The target was a cupin domain protein from an unclassified Synechococcus. Its site combined a strand-lined pocket with surrounding loops rich in histidines and other polar residues.

Target sequence: MHFTNLRDLEEIGVSHNHNIRKKVFIEPNTLQNLIYFSRAVFPPGETAKTHNHSDMAEVFYVSSGCAQVTVNGKDFICREGSCITIEPHENHQLTNTGDQDLILLYLGIQA

Starting minibinder, 71 residues: DSEAYRREAKRELRRLLREHRAAIGEDIFRRAMALVDEDDPGGIQELSPEFRESPAGRAILKFIVRNLRDL

Here is the predicted structure of the unmutated complex.
């Protein structure tokens, strides 16, 4: 079994945009095929720029706030309670289009 | 300055790989270093089951998830 509390986790900057803060709940090799389960906080206006992953699918869940998620050029407005998946090789960008912090829960699953 | 962050993270990953070179073995080490040079650190995850489950492998993959794998 694996147990953590959010307040006990190290807060680190996202490598593409250090203003976006993340905490990693579950690291690789804890559960089969789960690469990570994490929480990110985007201040208003911040963007995680377009990229893709060849080796995993991702799930994003909006815990609080509002995100514009662009997948292969198509925009999706994701509000609190929205859930969107990203398949391997799908280009994706996430932007906090609101005026409050955007809080995402997300995980990566080995493809 | 995100590019600078990523360059520094890759330099640190190379240092970490060198630190663990004896533990992970020469074949795994060379393949991992090549994946960093190809800007594919995610590929290190798939090098071998023994590596992934080893203490050295866990440390290396934890660093990658924290510092090089973005949303």
């Amino acid at each position: 079994m694996h147990f953590t509390n959010l307040r006990d986790l190290e807060e680190i900057g996202v490598s593409h945009n250090h203003n976006i803060r993340k905490k990693v709940f579950i690291e690789p090799n804890t559960l089969q095929n789960l690469i990570y389960f994490s929480r990110a906080v985007f201040p208003p206006g911040e963007t995680a720029k377009t990229h893709n992953h060849s080796d995993m699918a991702e799930v994003f869940y909006v815990s609080s706030g509002c995100a514009q998620v662009t997948v292969n050029g198509k925009d999706f407005i994701c509000r609190e309670g929205s859930c969107i998946t990203i398949e391997p090789h799908e280009n994706h960008q996430l932007t906090n289009t609101g005026d409050q912090d955007l809080i995402l829960l997300y995980l990566g699953i080995q493809a | 300055d995100s590019e600078a962050y990523r360059r520094e993270a890759k330099r640190e990953l190379r240092r970490l790989l060198r630190e663990h070179r004896a533990a992970i073995g020469e074949d795994i080490f060379r393949r991992a270093m090549a994946l960093v040079d190809e800007d594919d650190p995610g590929g290190i995850q798939e090098l071998s089951p023994e590596f992934r489950e080893s203490p050295a492998g866990r440390a290396i993959l934890k660093f990658i998830v924290r510092n090089l794998r973005d949303l």

Every structure and binding outcome here came from computation, not measurement.

## Variant 1: R21A+K62R+L68F+L71I

Bearing R21A+K62R+L68F+L71I, the binder was predicted to bind less strongly than the starting design, the current lead. Like Leu71, Ile71 sat among target Phe42, Phe60 and Tyr106, but it lost a backbone hydrogen bond to target His92. Arg62 added a salt bridge to target Glu27, while binder Ala21 and Phe68 made no lasting contact.

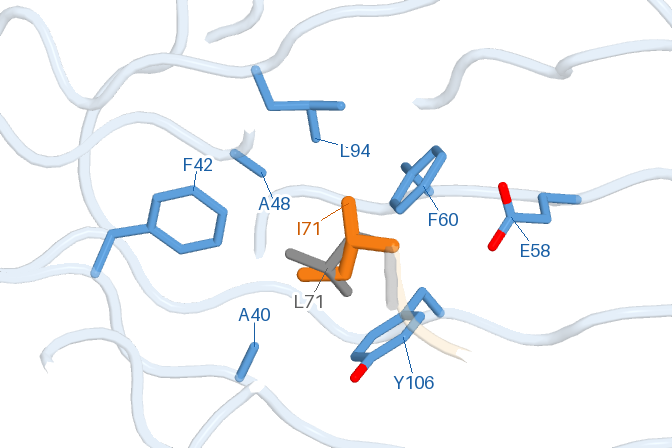
L71I is shown near target Phe42, Phe60 and Tyr106, with the old side chain gray, the new one orange and target residues blue. The close-ups each come from a single predicted structure, whose polar contacts are dashed; the text follows the consensus of the predictions, so the two can differ.

## Variant 2: Y5H+R66W+L71H

Following Y5H+R66W+L71H, the modelled complex was far less stable, with no reliable pose. Tryptophan could not reproduce Arg66's salt bridges to target Glu10 and Glu27, and polar His71 may have suited the aromatic pocket poorly.

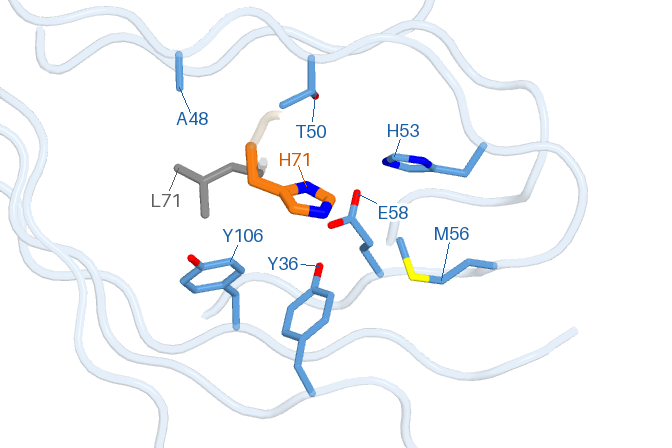
L71H is shown with target Tyr36, His53 and Tyr106.

## Variant 3: R6W+R52M+L61F+L71A

When R6W+R52M+L61F+L71A was examined, predicted binding was diminished. The pose was too uncertain to explain why, although the edits removed both Leu71's pocket-filling side chain and Arg6, which had hydrogen-bonded to target Ser15.

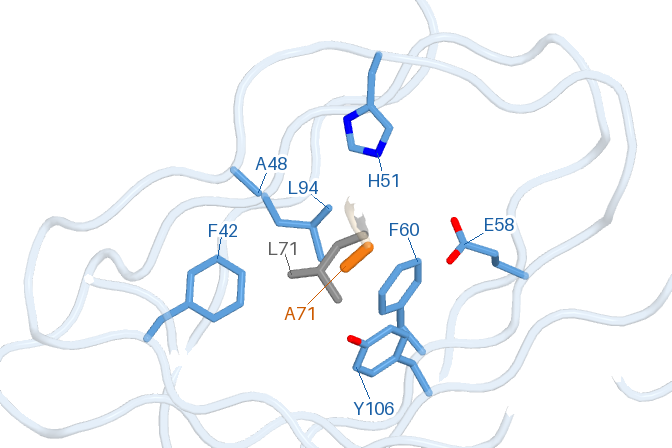
L71A is shown with target Phe42, Phe60 and Tyr106.

## Variant 4: R52Y+L61K+N67S+L71F

For R52Y+L61K+N67S+L71F, the prediction was worse binding. Phe71 occupied the pocket and reached target Val14, but lost the backbone hydrogen bond to target His51. Binder positions 52 and 58 also lost their hydrogen bonds to target Asn29.

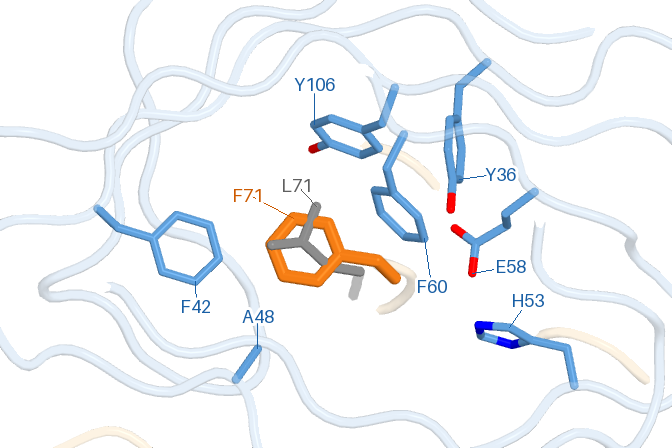
L71F is shown with target Phe42, Phe60 and Tyr106.

## Variant 5: R52Y+L71A

The sequence containing R52Y+L71A was computed to bind more loosely. Tyr52 kept the backbone bond to target Asn29, whereas Ala71 no longer reached target Ala40, Phe42 or Ala48. An underfilled pocket was therefore the likelier cause.

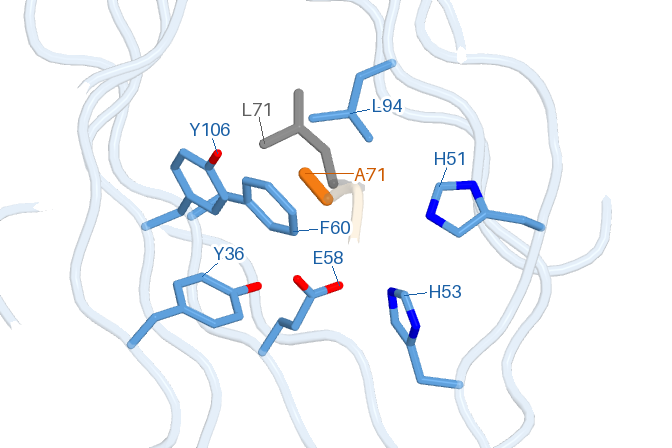
L71A is shown with target His51, Phe60 and Tyr106.

## Variant 6: Q45L+E46N+R69F

With Q45L+E46N+R69F, the binder was expected to bind less strongly. Leu45 met target Ile35, and Asn46 replaced a like-charge approach to target Asp55 with a hydrogen bond. However, Phe69 gave up arginine's salt bridge to that aspartate and its backbone bond to target Lys22, perhaps outweighing those gains.

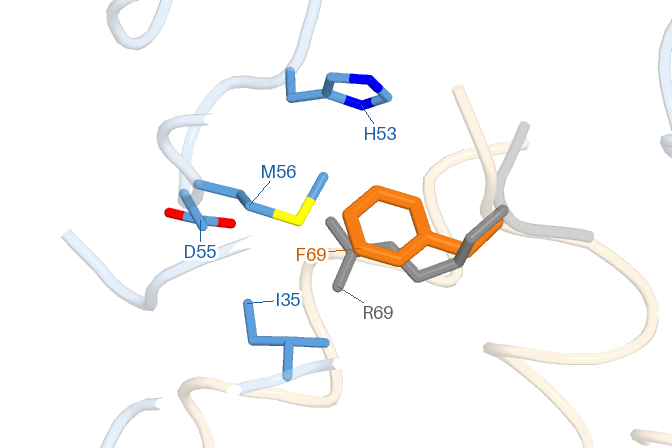
R69F is shown with target His53, Asp55 and Met56.

## Variant 7: I44T+R52Q+D70S

After I44T+R52Q+D70S, the predicted complex was more stable, and this variant became the current lead. Ser70 surrendered aspartate's hydrogen bonds and rested against target His16 and His51. Gln52 kept the backbone bond to target Asn29, and Thr44 had no persistent partner. Elsewhere, binder Arg6 and Asp39 gained hydrogen bonds to target His16, and binder Asp40 to target His53, suggesting that the interface had settled differently.

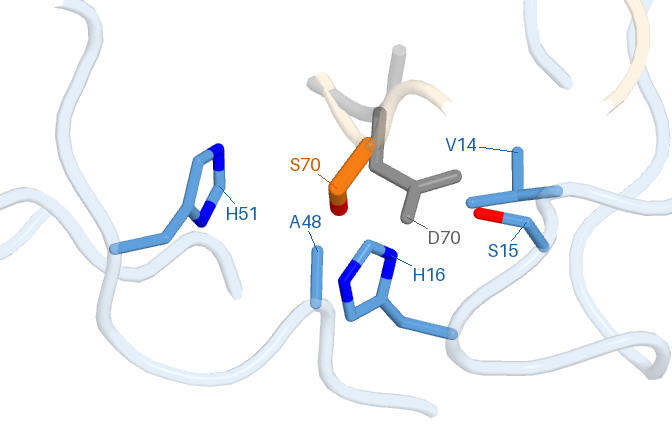
D70S is shown with target Ser15, His16 and His51.

## Variant 8: K62L+S70N+L71S

Next came K62L+S70N+L71S, which greatly diminished predicted binding and left the pose uncertain. Leucine could not retain Lys62's salt bridge to target Glu27, and Ser71 was probably too small and polar for the pocket.

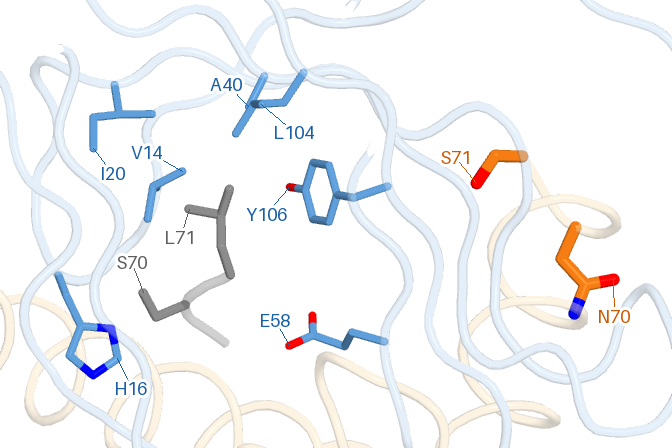
L71S and S70N are overlaid on the earlier design's pose, with target Val14, His16 and Tyr106.

## Variant 9: L68T+L71N

The computed result for L68T+L71N was much worse binding, without a dependable pose. Leu68 had bonded to target Ser15 through its backbone, whereas Leu71 had buried its side chain, making the latter the more plausible loss.

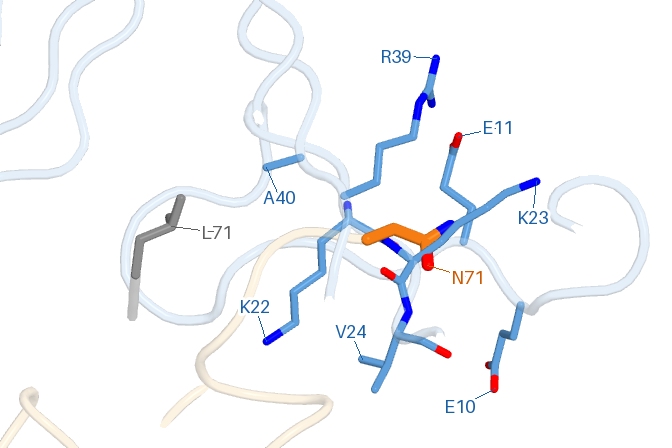
L71N is overlaid on the earlier design's pose, with target Lys22, Val24 and Ala40.

## Variant 10: T44I+Q52N+L61A+S70D

The sequence carrying T44I+Q52N+L61A+S70D was predicted to bind far more loosely. Asp70 gained hydrogen bonds to target Ser15 and a salt bridge to target Lys22, but binder Arg6 lost its bonds to target Ser15 and His16. Asn52 lost the backbone bond to target Asn29, while Ala61 still touched target Pro28. Attractive local contacts may have come at their neighbours' expense.

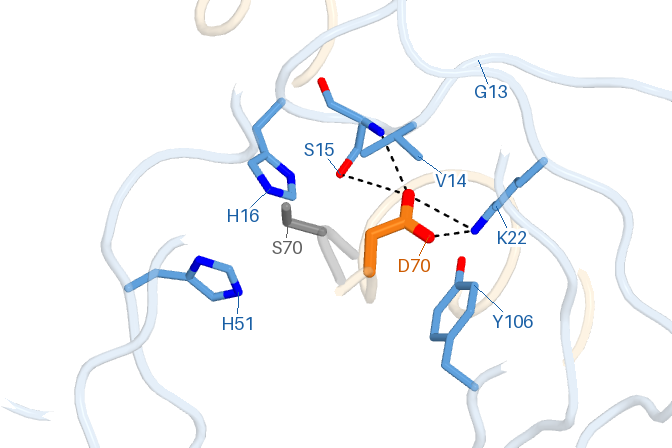
S70D is shown with target Val14, Ser15 and Lys22.

## Variant 11: R6N+L68N+L71N

Bearing R6N+L68N+L71N, the binder was modelled as binding much less strongly and could not be placed reliably. Asparagine probably lacked both Arg6's reach toward target Ser15 and His16 and Leu71's hydrophobic fit.

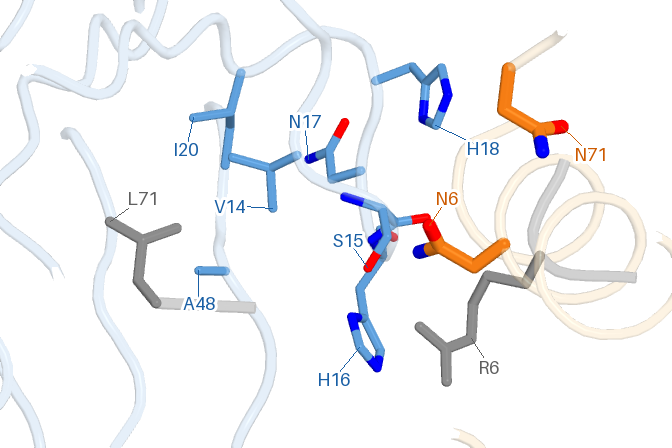
L71N and R6N are overlaid on the earlier design's pose, with target Val14, Ser15 and His16.

## Variant 12: D1N+E53R+S70H

Following D1N+E53R+S70H, the computed complex was more stable, making this the current lead. His70 kept serine's contacts, added a hydrogen bond to target His16 and reached target Lys49. Binder Asn1 stayed clear and Arg53 only grazed target Asn29, so the larger ring was a plausible contributor. The gain came even though binder Leu71 lost its backbone bonds to the target's histidines.

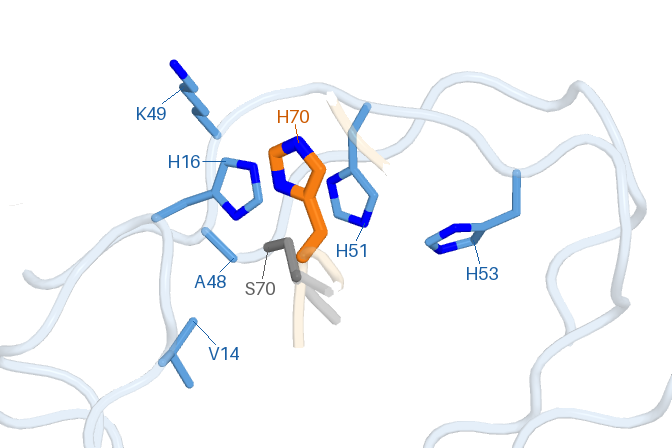
S70H is shown with target His16, Lys49 and His51.

## Variant 13: T44M+Q52R+H70D

When T44M+Q52R+H70D was tested, predicted binding fell sharply. Asp70 again bonded to target Ser15, while binder Asp39 and Asp40 lost their hydrogen bonds to target His16 and His53, respectively. Arg52 kept the backbone bond to target Asn29, and Met44 lost threonine's glancing contacts.

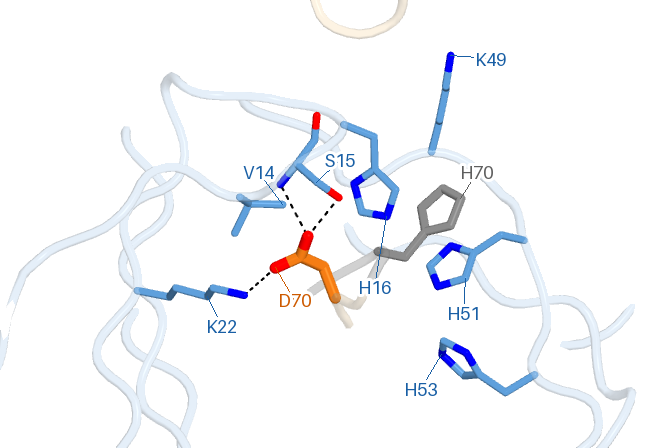
H70D is shown with target Ser15, His16 and His53.

## Variant 14: I28S+E38D+V65L+H70S

For I28S+E38D+V65L+H70S, the prediction was better binding, and it became the current lead. Leu65 kept valine's contacts with target Pro28 and Tyr36 and added target Val24, perhaps filling this hydrophobic patch more fully. Ser70 retained only the contact with target His51, and binder Ser28 and Asp38 had no stable partners.

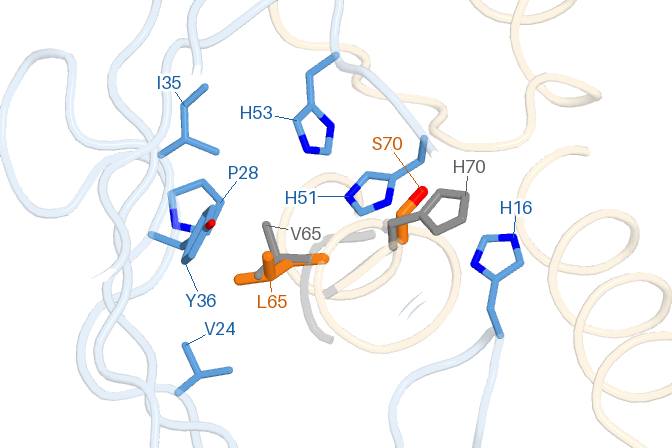
V65L and H70S are shown with target Val24, Pro28, Tyr36 and His51.

## Variant 15: T44I+Q52N+L65V

The sequence containing T44I+Q52N+L65V was expected to bind far more loosely. Val65 and Asn52 kept their predecessors' partners, so their contacts explained little. Ile44 lacked the hydroxyl of Thr44, which by now hydrogen-bonded to target Asp55, and binder Arg6 and Asp40 lost hydrogen bonds to target His16 and His53, respectively.

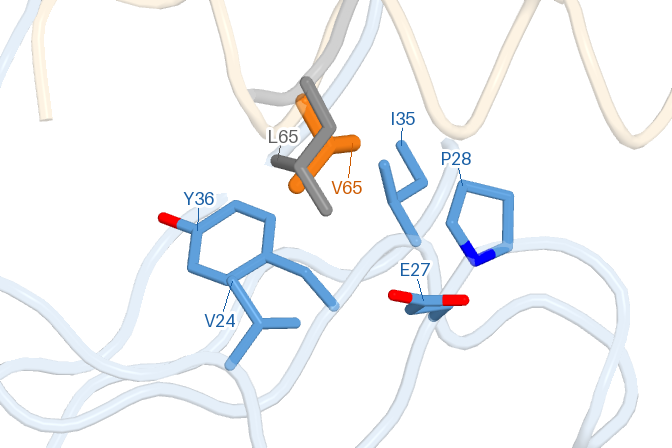
L65V is shown with target Val24, Pro28 and Tyr36.

## Variant 16: R58Y+L65F+R66K

Carrying R58Y+L65F+R66K, the binder was predicted to bind far less strongly. Phe65 stayed on the hydrophobic patch but lost the backbone bond to target Lys22, possibly through its bulk. Lys66 paired only with target Glu10, where arginine's broader charged group had also engaged target Glu27. Tyr58 switched hydrogen-bond partners from target Asn29 to Glu27.

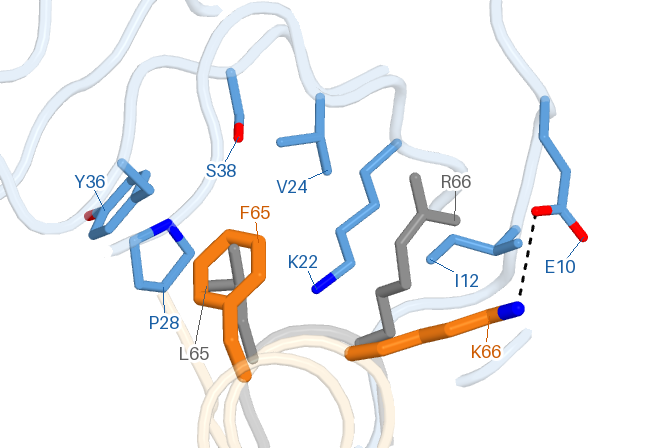
L65F and R66K are shown with target Glu10, Lys22, Val24 and Tyr36.

## Variant 17: K10R+G42A

After K10R+G42A, the modelled complex was more stable, and this variant became the current lead. Ala42 rested against target Asp55, which glycine had only brushed, and may also have steadied its own helix. Binder Arg10 made no lasting contact. Binder Asp39, Asn67 and Arg69 gained hydrogen bonds to target His16, Ser15 and His53, respectively, although losses included binder Lys62's salt bridge.

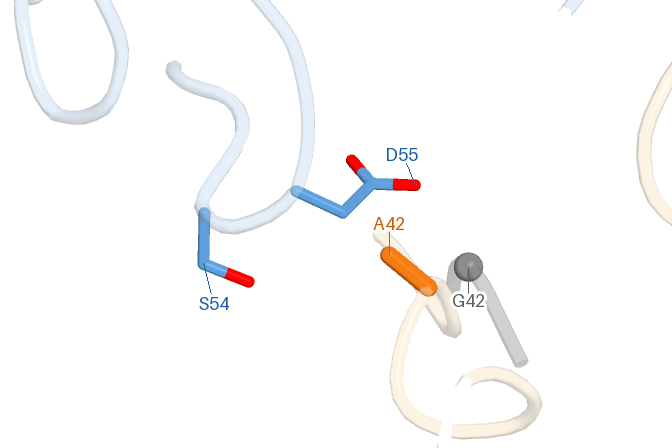
G42A is shown with target Ser54 and Asp55.

## Variant 18: Y5I+Q45F+L71D

When Y5I+Q45F+L71D was examined, computed binding was greatly diminished. Of leucine's pocket partners, Asp71 kept only target Tyr106, consistent with the cost of burying a charge among aromatic rings. Phe45 lost glutamine's contact with target Asp55, while Ile5 still touched target His18.

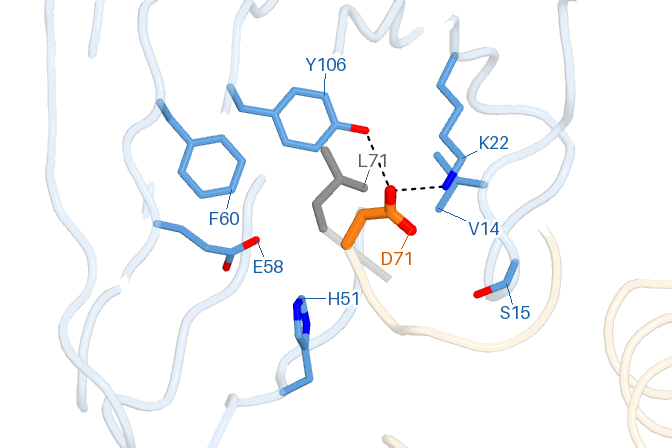
L71D is shown with target Val14, Phe60 and Tyr106.

## Variant 19: D40N+R69I+S70Q+L71H

The prediction for D40N+R69I+S70Q+L71H was far worse binding, with no trustworthy pose. Likely costs included removing Arg69's salt bridge to target Asp55 and again replacing Leu71 with a polar residue.

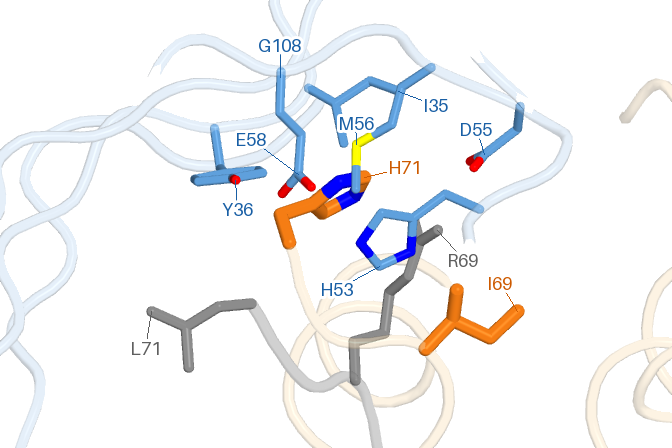
L71H and R69I are overlaid on the earlier design's pose, with target His53, Asp55 and Met56.

## The final design and what the target favored

Variant 17 was the best overall, predicted to bind far better than the start through a confidently modelled interface. It carried D1N+K10R+I28S+E38D+G42A+I44T+R52Q+E53R+V65L+D70S.

Final sequence: NSEAYRREARRELRRLLREHRAAIGEDSFRRAMALVDDDDPAGTQELSPEFQRSPAGRAILKFILRNLRSL

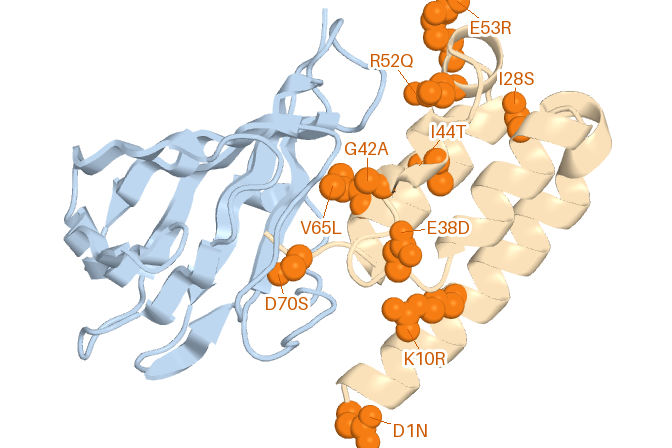
The final complex is shown with the target pale blue, the binder pale orange and side chains that differ from the start as orange spheres.

Because edits always came in groups, preferences at single positions remained inferences. Most consistently, the predictions favored binder Leu71 in the pocket formed by target Val14, Phe42, Phe60 and Tyr106. Variants with other nonpolar residues there fared worse, and those with polar or charged residues far worse.

Nearby, the predictions favored a medium aliphatic residue, Leu65, on target Val24, Pro28 and Tyr36, with Arg66 pairing with target Glu10 and Glu27, and Arg69 with target Asp55. Around the rim, they favored hydrogen bonds from binder Arg6, Asp39 and Asp40 to the target's histidine-bearing loops, small Ala42 beside target Asp55, and serine or histidine at binder position 70, together with Thr44 and Gln52. They argued against replacing those last two together, restoring aspartate at position 70, removing binder Arg6, Arg66 or Arg69 and, above all, making the terminal leucine polar.